A helical minibinder against a SpoIIAA-like protein

Let us begin with the surface that the binder covers. Our target, a SpoIIAA-like protein from Cytophagales, presents two helical stretches and the loops leading into them. One stretch carries asparagine, glutamine and arginines, while the other offers leucine, isoleucines and a tyrosine. Across them lie the two helices of a 63-residue minibinder.

Target sequence: MAGFSKIYYKGKEIIYVDYQEQSEDEMITTATHLRDWLLSERKPHLRLVNITGAFAKPKFNQFIRRLGEETKDIPMKGAIVGVTGGKKALLIIYNKILGGSLKPFDSEEAAKEYLVTQSLN

Starting binder: SLAELRRNLRDDQEWLDAFQDAYRKHVKATGDPQTEEAREIFNFMKDTSASIRDYRRRIAAAQ

Co-folded model of the target and the binder:
């Protein structure tokens, strides 16, 4: 699946959402895979998001807001990479609107370590 | 459908409000509307405003 996959790190499953270098349509496709998995499984999970080289556009933002509304009751622990200094304020906006708390990291290795160091609850 | 257009317009409006608030806060904190962050937020505002104008035209045409 383009952009959506399951990875395993130190025996824990992480849902990997990879938006790297994707167009708006590709980002919507990736988010659709995430949505389908979330609505099918409806379980607490660890999520890693990579936005390196990705720029959200209005149609993606419309989609992701609906996704957030549909899945707000599904617990998750989240990490995000690819948030450059210029995108930090935008991350705050996304966390507020989507009801999530994605914590930014400089690398996927650091993000994965954070995700697996505490239980989701 | 008209319902879908109205939903998308509402979503765009919420995003625009959030981007405008972030822009104002950033410029107030830095004193500089020409930072890379300010320019990025402003570009999101421009894209969203254009999307809103398009939905408004389409809603008007559908009524």

Both the structures and the verdicts on whether a change strengthens, weakens or maintains binding come from computation, not measurement. Each mutant makes one replacement in the template, meaning the best binder so far.

1. We start with N8L on binder helix 1, where the asparagine rests against target Q62. Predicted binding is unchanged, and the template keeps N8. Leucine meets the same glutamine, so this contact does not seem to need an amide. Elsewhere, binder W15 loses a hydrogen bond to the target backbone, at no evident cost.

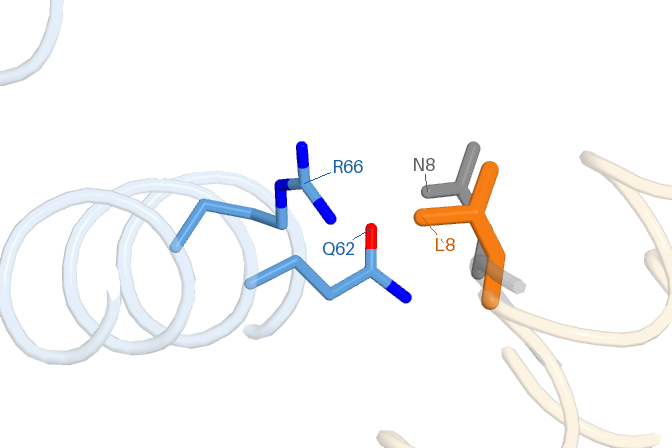
N8L beside target Q62 and R66, with the old side chain in gray, the new one in orange and target residues in blue. Throughout, dashed lines are the polar contacts of just the one model drawn; only those that persist from model to model count as bonds in the text.

2. W15F changes a helix 1 tryptophan that lies against target N61, I93, Y94 and I97 and hydrogen-bonds to the N61 backbone. The modelled interface improves, and this mutant becomes the template. Phenylalanine keeps those neighbours without the hydrogen bond. Other contacts shift: binder A18 takes over from A22 against target I93, and binder E40 gains a hydrogen bond to the backbone of target G86. The smaller ring may let both helices settle more comfortably.

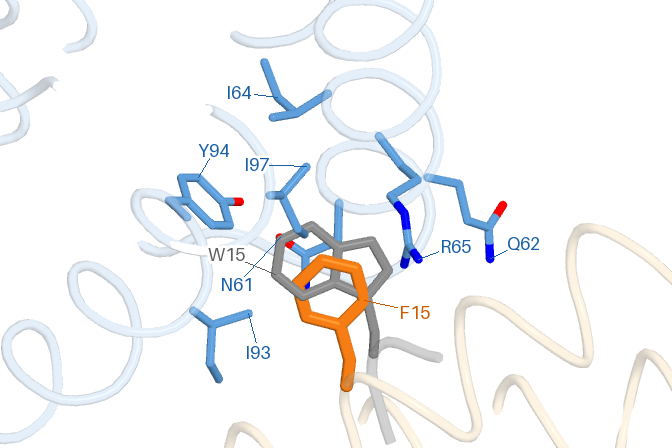
W15F among target N61, I93, Y94 and I97.

3. On helix 2, E40Q alters the glutamate that now bonds to the backbone of target G86. The predicted effect is neutral, so E40 stays. Glutamine makes the same hydrogen bond and also leans on G86, suggesting that the negative charge is dispensable.

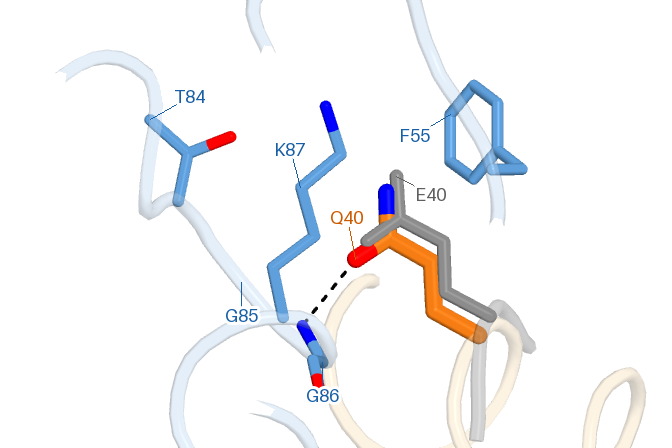
E40Q near target F55, G85 and G86.

4. A turn earlier on that helix, E36R replaces a glutamate with no lasting contact to the target. The mutant outperforms the template in silico, and we carry R36 forward. The arginine hydrogen-bonds to T84 in a target loop. Its length and hydrogen-bond donors probably let it engage a partner that glutamate cannot.

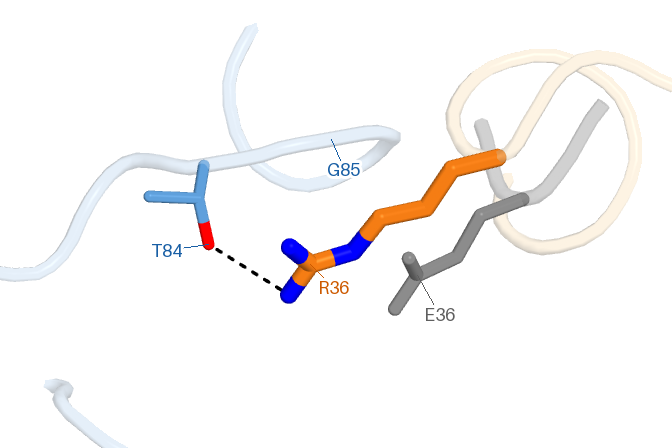
E36R beside target T84 and G85.

5. Next door is E37Y, at a glutamate lying against target G85. Predicted binding is unchanged, and we keep E37. Tyrosine touches G85 and extends to target A89, but covering this extra surface brings no apparent benefit.

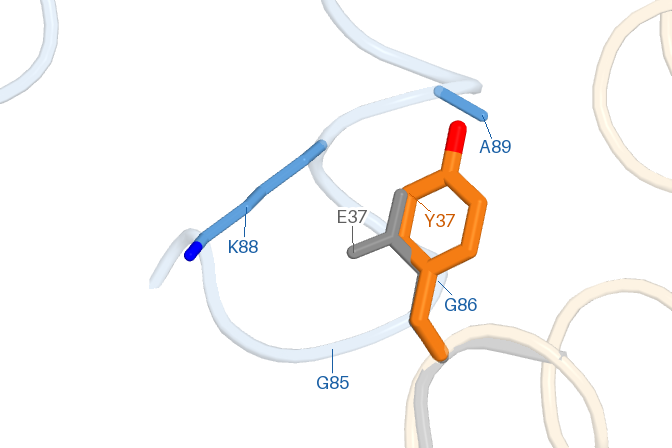
E37Y with target G85, G86, K88 and A89.

6. Now consider E40V. In the current template, the glutamate touches target F55 as well as bonding to the G86 backbone. The modelled interface deteriorates, so E40 remains. Valine sits against G86, but its side chain cannot form a hydrogen bond and no longer reaches F55. The link from binder R36 to target T84 also goes. A likely reading is that this stretch of target backbone needs a polar partner.

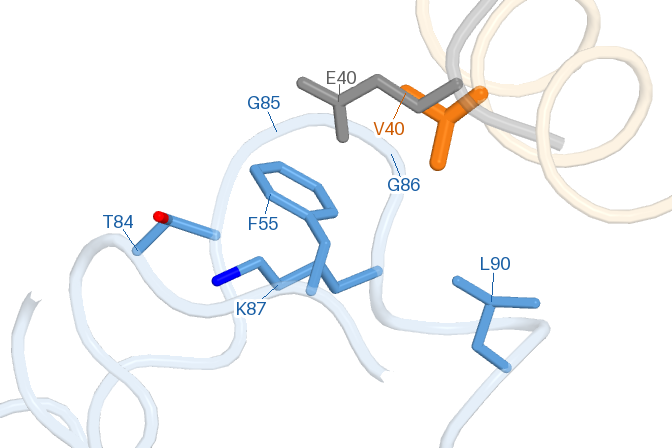
E40V near target F55, T84 and G86.

7. E40D shortens the same glutamate, with its contacts to target F55 and G86, by one carbon. The predicted effect is neutral, and the template stands. Aspartate holds the G86 hydrogen bond, although the F55 contact and the bond from binder R36 to target T84 are lost. Compare the residues seen here: glutamate, glutamine and aspartate all bond to G86 and fare alike, while valine does neither. That bond appears to matter more than length or charge.

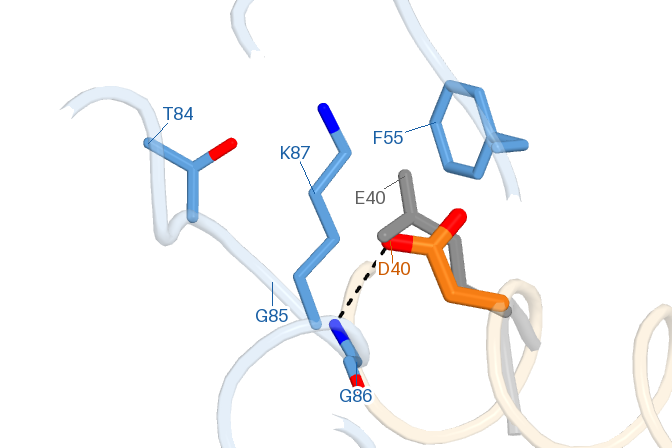
E40D alongside target F55, T84 and G86.

8. Farther along helix 2, Y55D replaces a tyrosine that rests on target Q62 and hydrogen-bonds to it. The mutant matches the template in silico, and Y55 is retained. Aspartate only grazes Q62, so the tyrosine's contacts seem to contribute little, or their loss is offset by a charge that suits this basic surface.

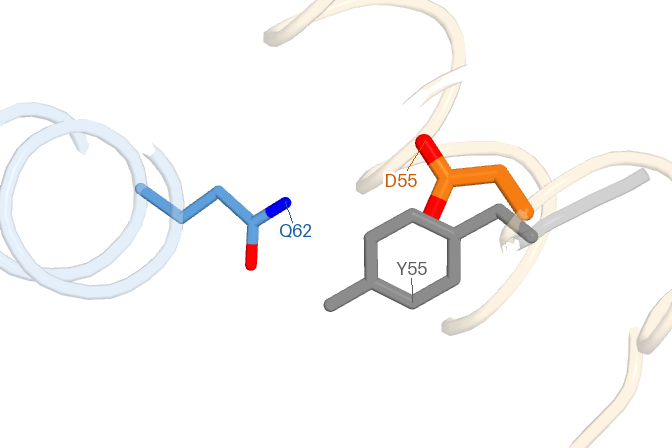
Y55D beside target Q62.

9. With E37L we return to the glutamate against target G85. The predicted effect is strongly negative, and the replacement is dropped. Leucine contacts G86 instead, while binder R36 loses target T84 and binder E40 loses target F55. A branched, nonpolar side chain may disturb the fit along this loop. Yet tyrosine is tolerated here, and E40D sheds those same neighbouring contacts harmlessly, so the size of the penalty is unexplained.

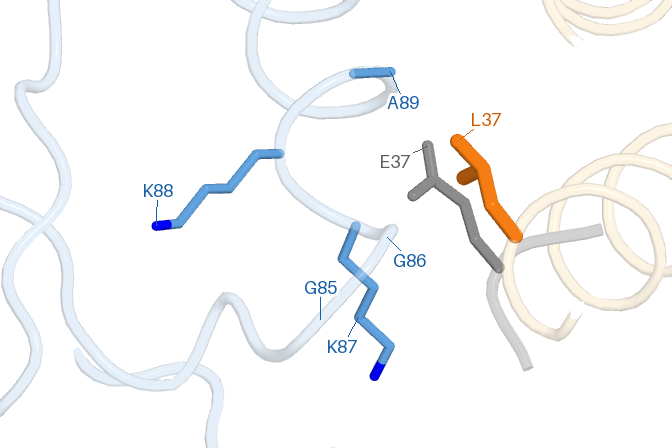
E37L with target G85, G86 and A89.

10. Back on helix 1, D11Q changes an aspartate that lies against target R65 and forms a salt bridge with it. Predicted binding is reduced, and D11 stays. Glutamine still touches the arginine, but a neutral amide cannot make the salt bridge. Here, in contrast to binder position 40, the charge itself seems to count.

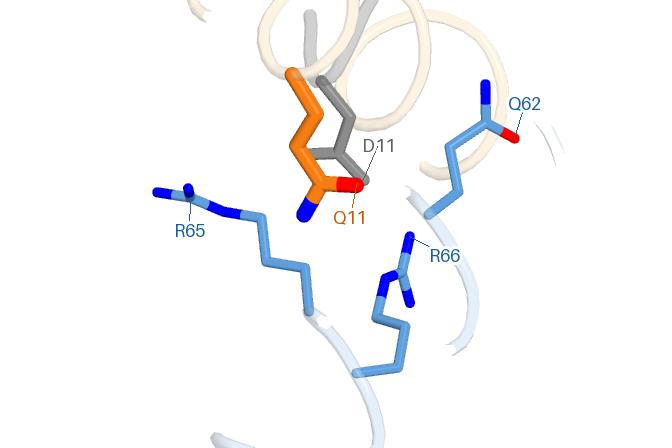
D11Q near target Q62, R65 and R66.

11. F15Y adds a hydroxyl to the ring seated among target N61, I93, Y94 and I97. This mutant underperforms in silico, so we keep F15. Tyrosine hydrogen-bonds to the N61 backbone but loses Y94, and binder R36 lets go of target T84. Notice that tryptophan and tyrosine both offer the N61 bond, and both trail phenylalanine. The site probably values the fit of a compact, nonpolar ring above that bond.

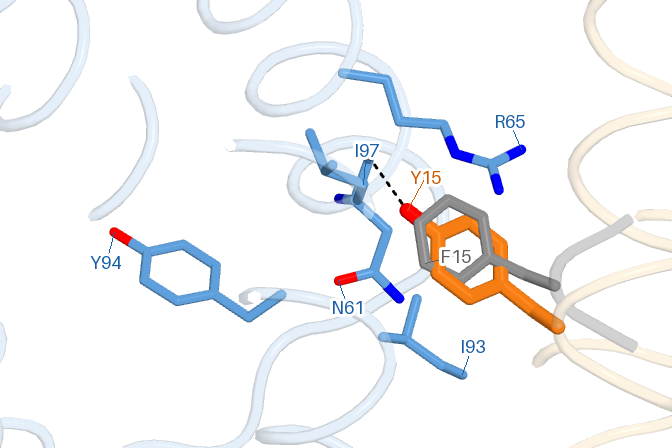
F15Y among target N61, I93, Y94 and I97.

12. D12F puts an aromatic ring where a helix 1 aspartate hydrogen-bonds to target Q62. The predicted effect is negative, and the template keeps D12. Phenylalanine lies against target P58 and Q62. Binder N8 gains a hydrogen bond to Q62, but binder Y55 loses its own, and binder F15 and R36 lose target Y94 and T84, respectively. Bulk at this polar spot may unsettle the wider interface.

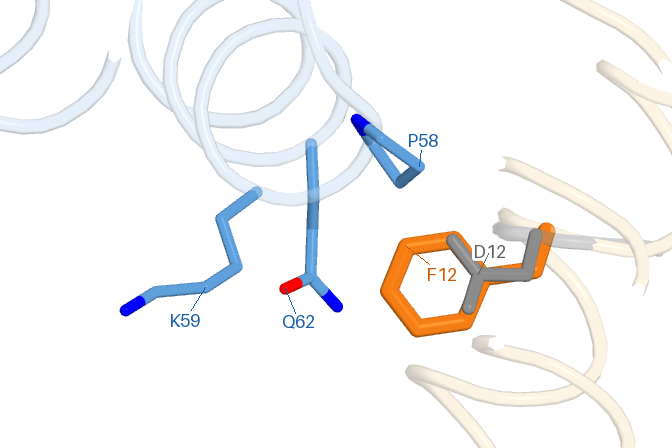
D12F beside target P58, K59 and Q62.

13. On helix 2, D47T replaces an aspartate that forms a salt bridge with target K57 and touches P58. Predicted binding is reduced, leaving D47 in place. Threonine preserves the proline contact but has no charge to offer the lysine, and binder E40 slips away from target F55. As at binder position 11, the missing salt bridge is the likeliest cause.

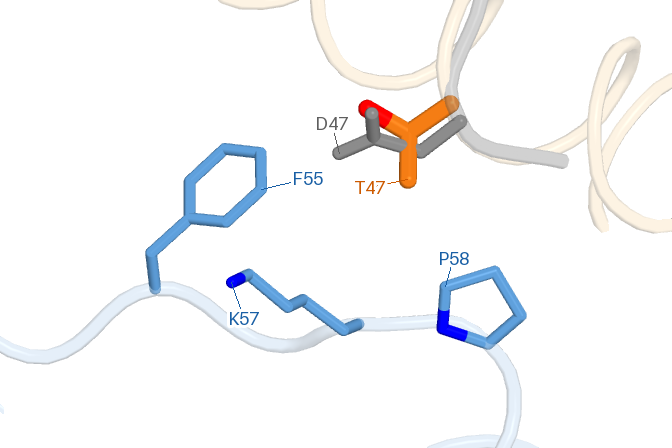
D47T with target F55, K57 and P58.

14. Near the beginning of helix 1, E4R reverses the charge of a glutamate that only brushes target R66. The modelled interface is about as good as before, and E4 stays. Arginine finds no stable partner, and binder R7 loses a salt bridge to target E69. This edge of the site appears to carry little weight.

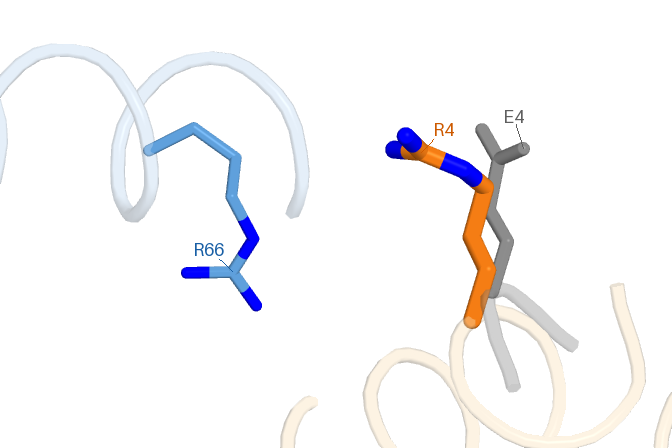
E4R near target R66.

15. E14W exchanges a helix 1 glutamate, salt-bridged to target R65, for tryptophan. The predicted effect is positive, and the mutant becomes the template. The indole lies against R65 and reaches target I93 and I97. Binder F15 now touches R65 too, while binder R7 loses its bridge to target E69. Covering the isoleucines plausibly repays the lost charge pairing, especially with binder D11 still there to pair with R65.

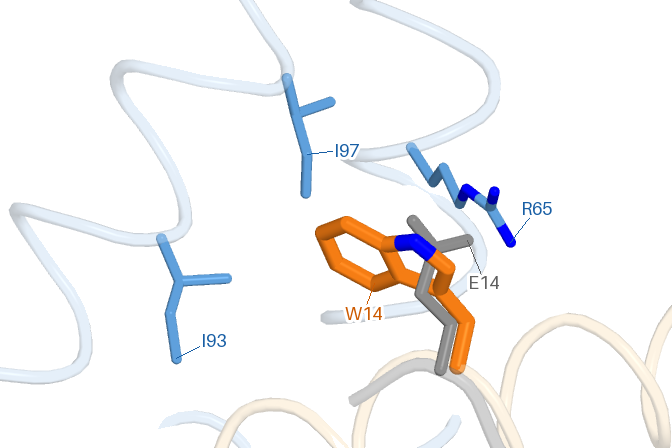
E14W among target R65, I93 and I97.

16. R10I changes a helix 1 arginine in only glancing contact with target R65. Predicted binding is unchanged, so R10 remains. Isoleucine is just as marginal, and presumably neither side chain engages the target enough to matter.

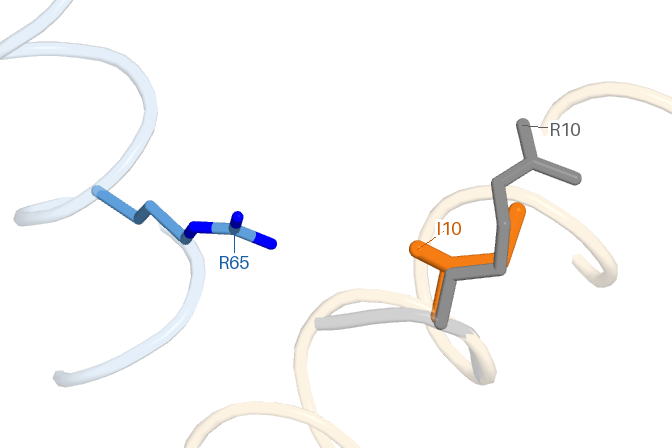
R10I beside target R65.

17. Y55R revisits the helix 2 tyrosine that hydrogen-bonds to target Q62. The modelled interface deteriorates, and we keep Y55. Arginine also bonds to Q62, and binder R7 regains its salt bridge with target E69, so the contacts do not account for the result. Since aspartate is tolerated here, one possibility is that positive charge sits poorly near target K59.

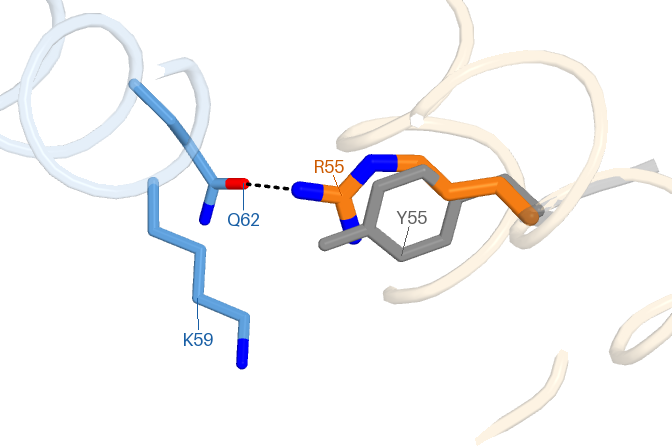
Y55R with target K59 and Q62.

The best design of the series combines E14W, W15F and E36R. Its predicted binding is greatly improved over the start, and its interface is modelled with confidence.

Final binder: SLAELRRNLRDDQWFLDAFQDAYRKHVKATGDPQTREAREIFNFMKDTSASIRDYRRRIAAAQ

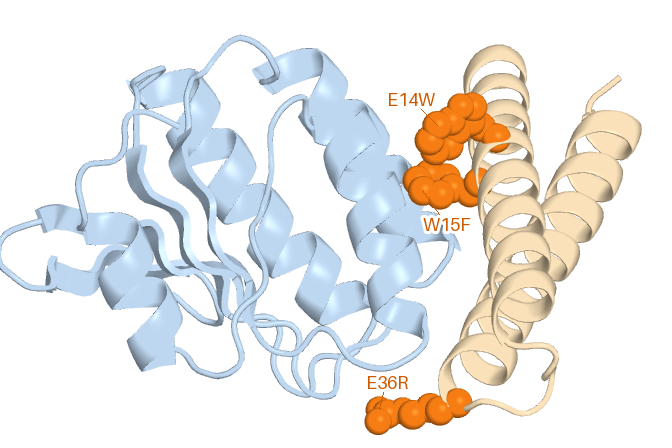
The whole final complex, with the target in pale blue, the binder in pale orange and the side chains changed by E14W, W15F and E36R as orange spheres.

So what does this target want from a binder? On helix 1, the predictions favor aromatic side chains over the target patch of I93, Y94 and I97: tryptophan at binder position 14 and phenylalanine at 15. Binder A18, F19, I41 and F44 extend the nonpolar contact across target A89, L90 and I93, although no mutant tests them.

Around that core, they favor acidic residues at binder positions 11 and 47, facing target R65 and K57, and a small polar residue at 12 for target Q62. Along the target's T84 to G86 stretch, they favor arginine at binder position 36 and a hydrogen-bonding side chain at 40. Binder positions 4, 8 and 10 tolerate the replacements tried.

The choices to avoid, by the same predictions, are neutral replacements at binder positions 11 and 47, a bulky ring at 12, tyrosine or tryptophan at 15, valine at 40, arginine at 55 and, above all, leucine at 37.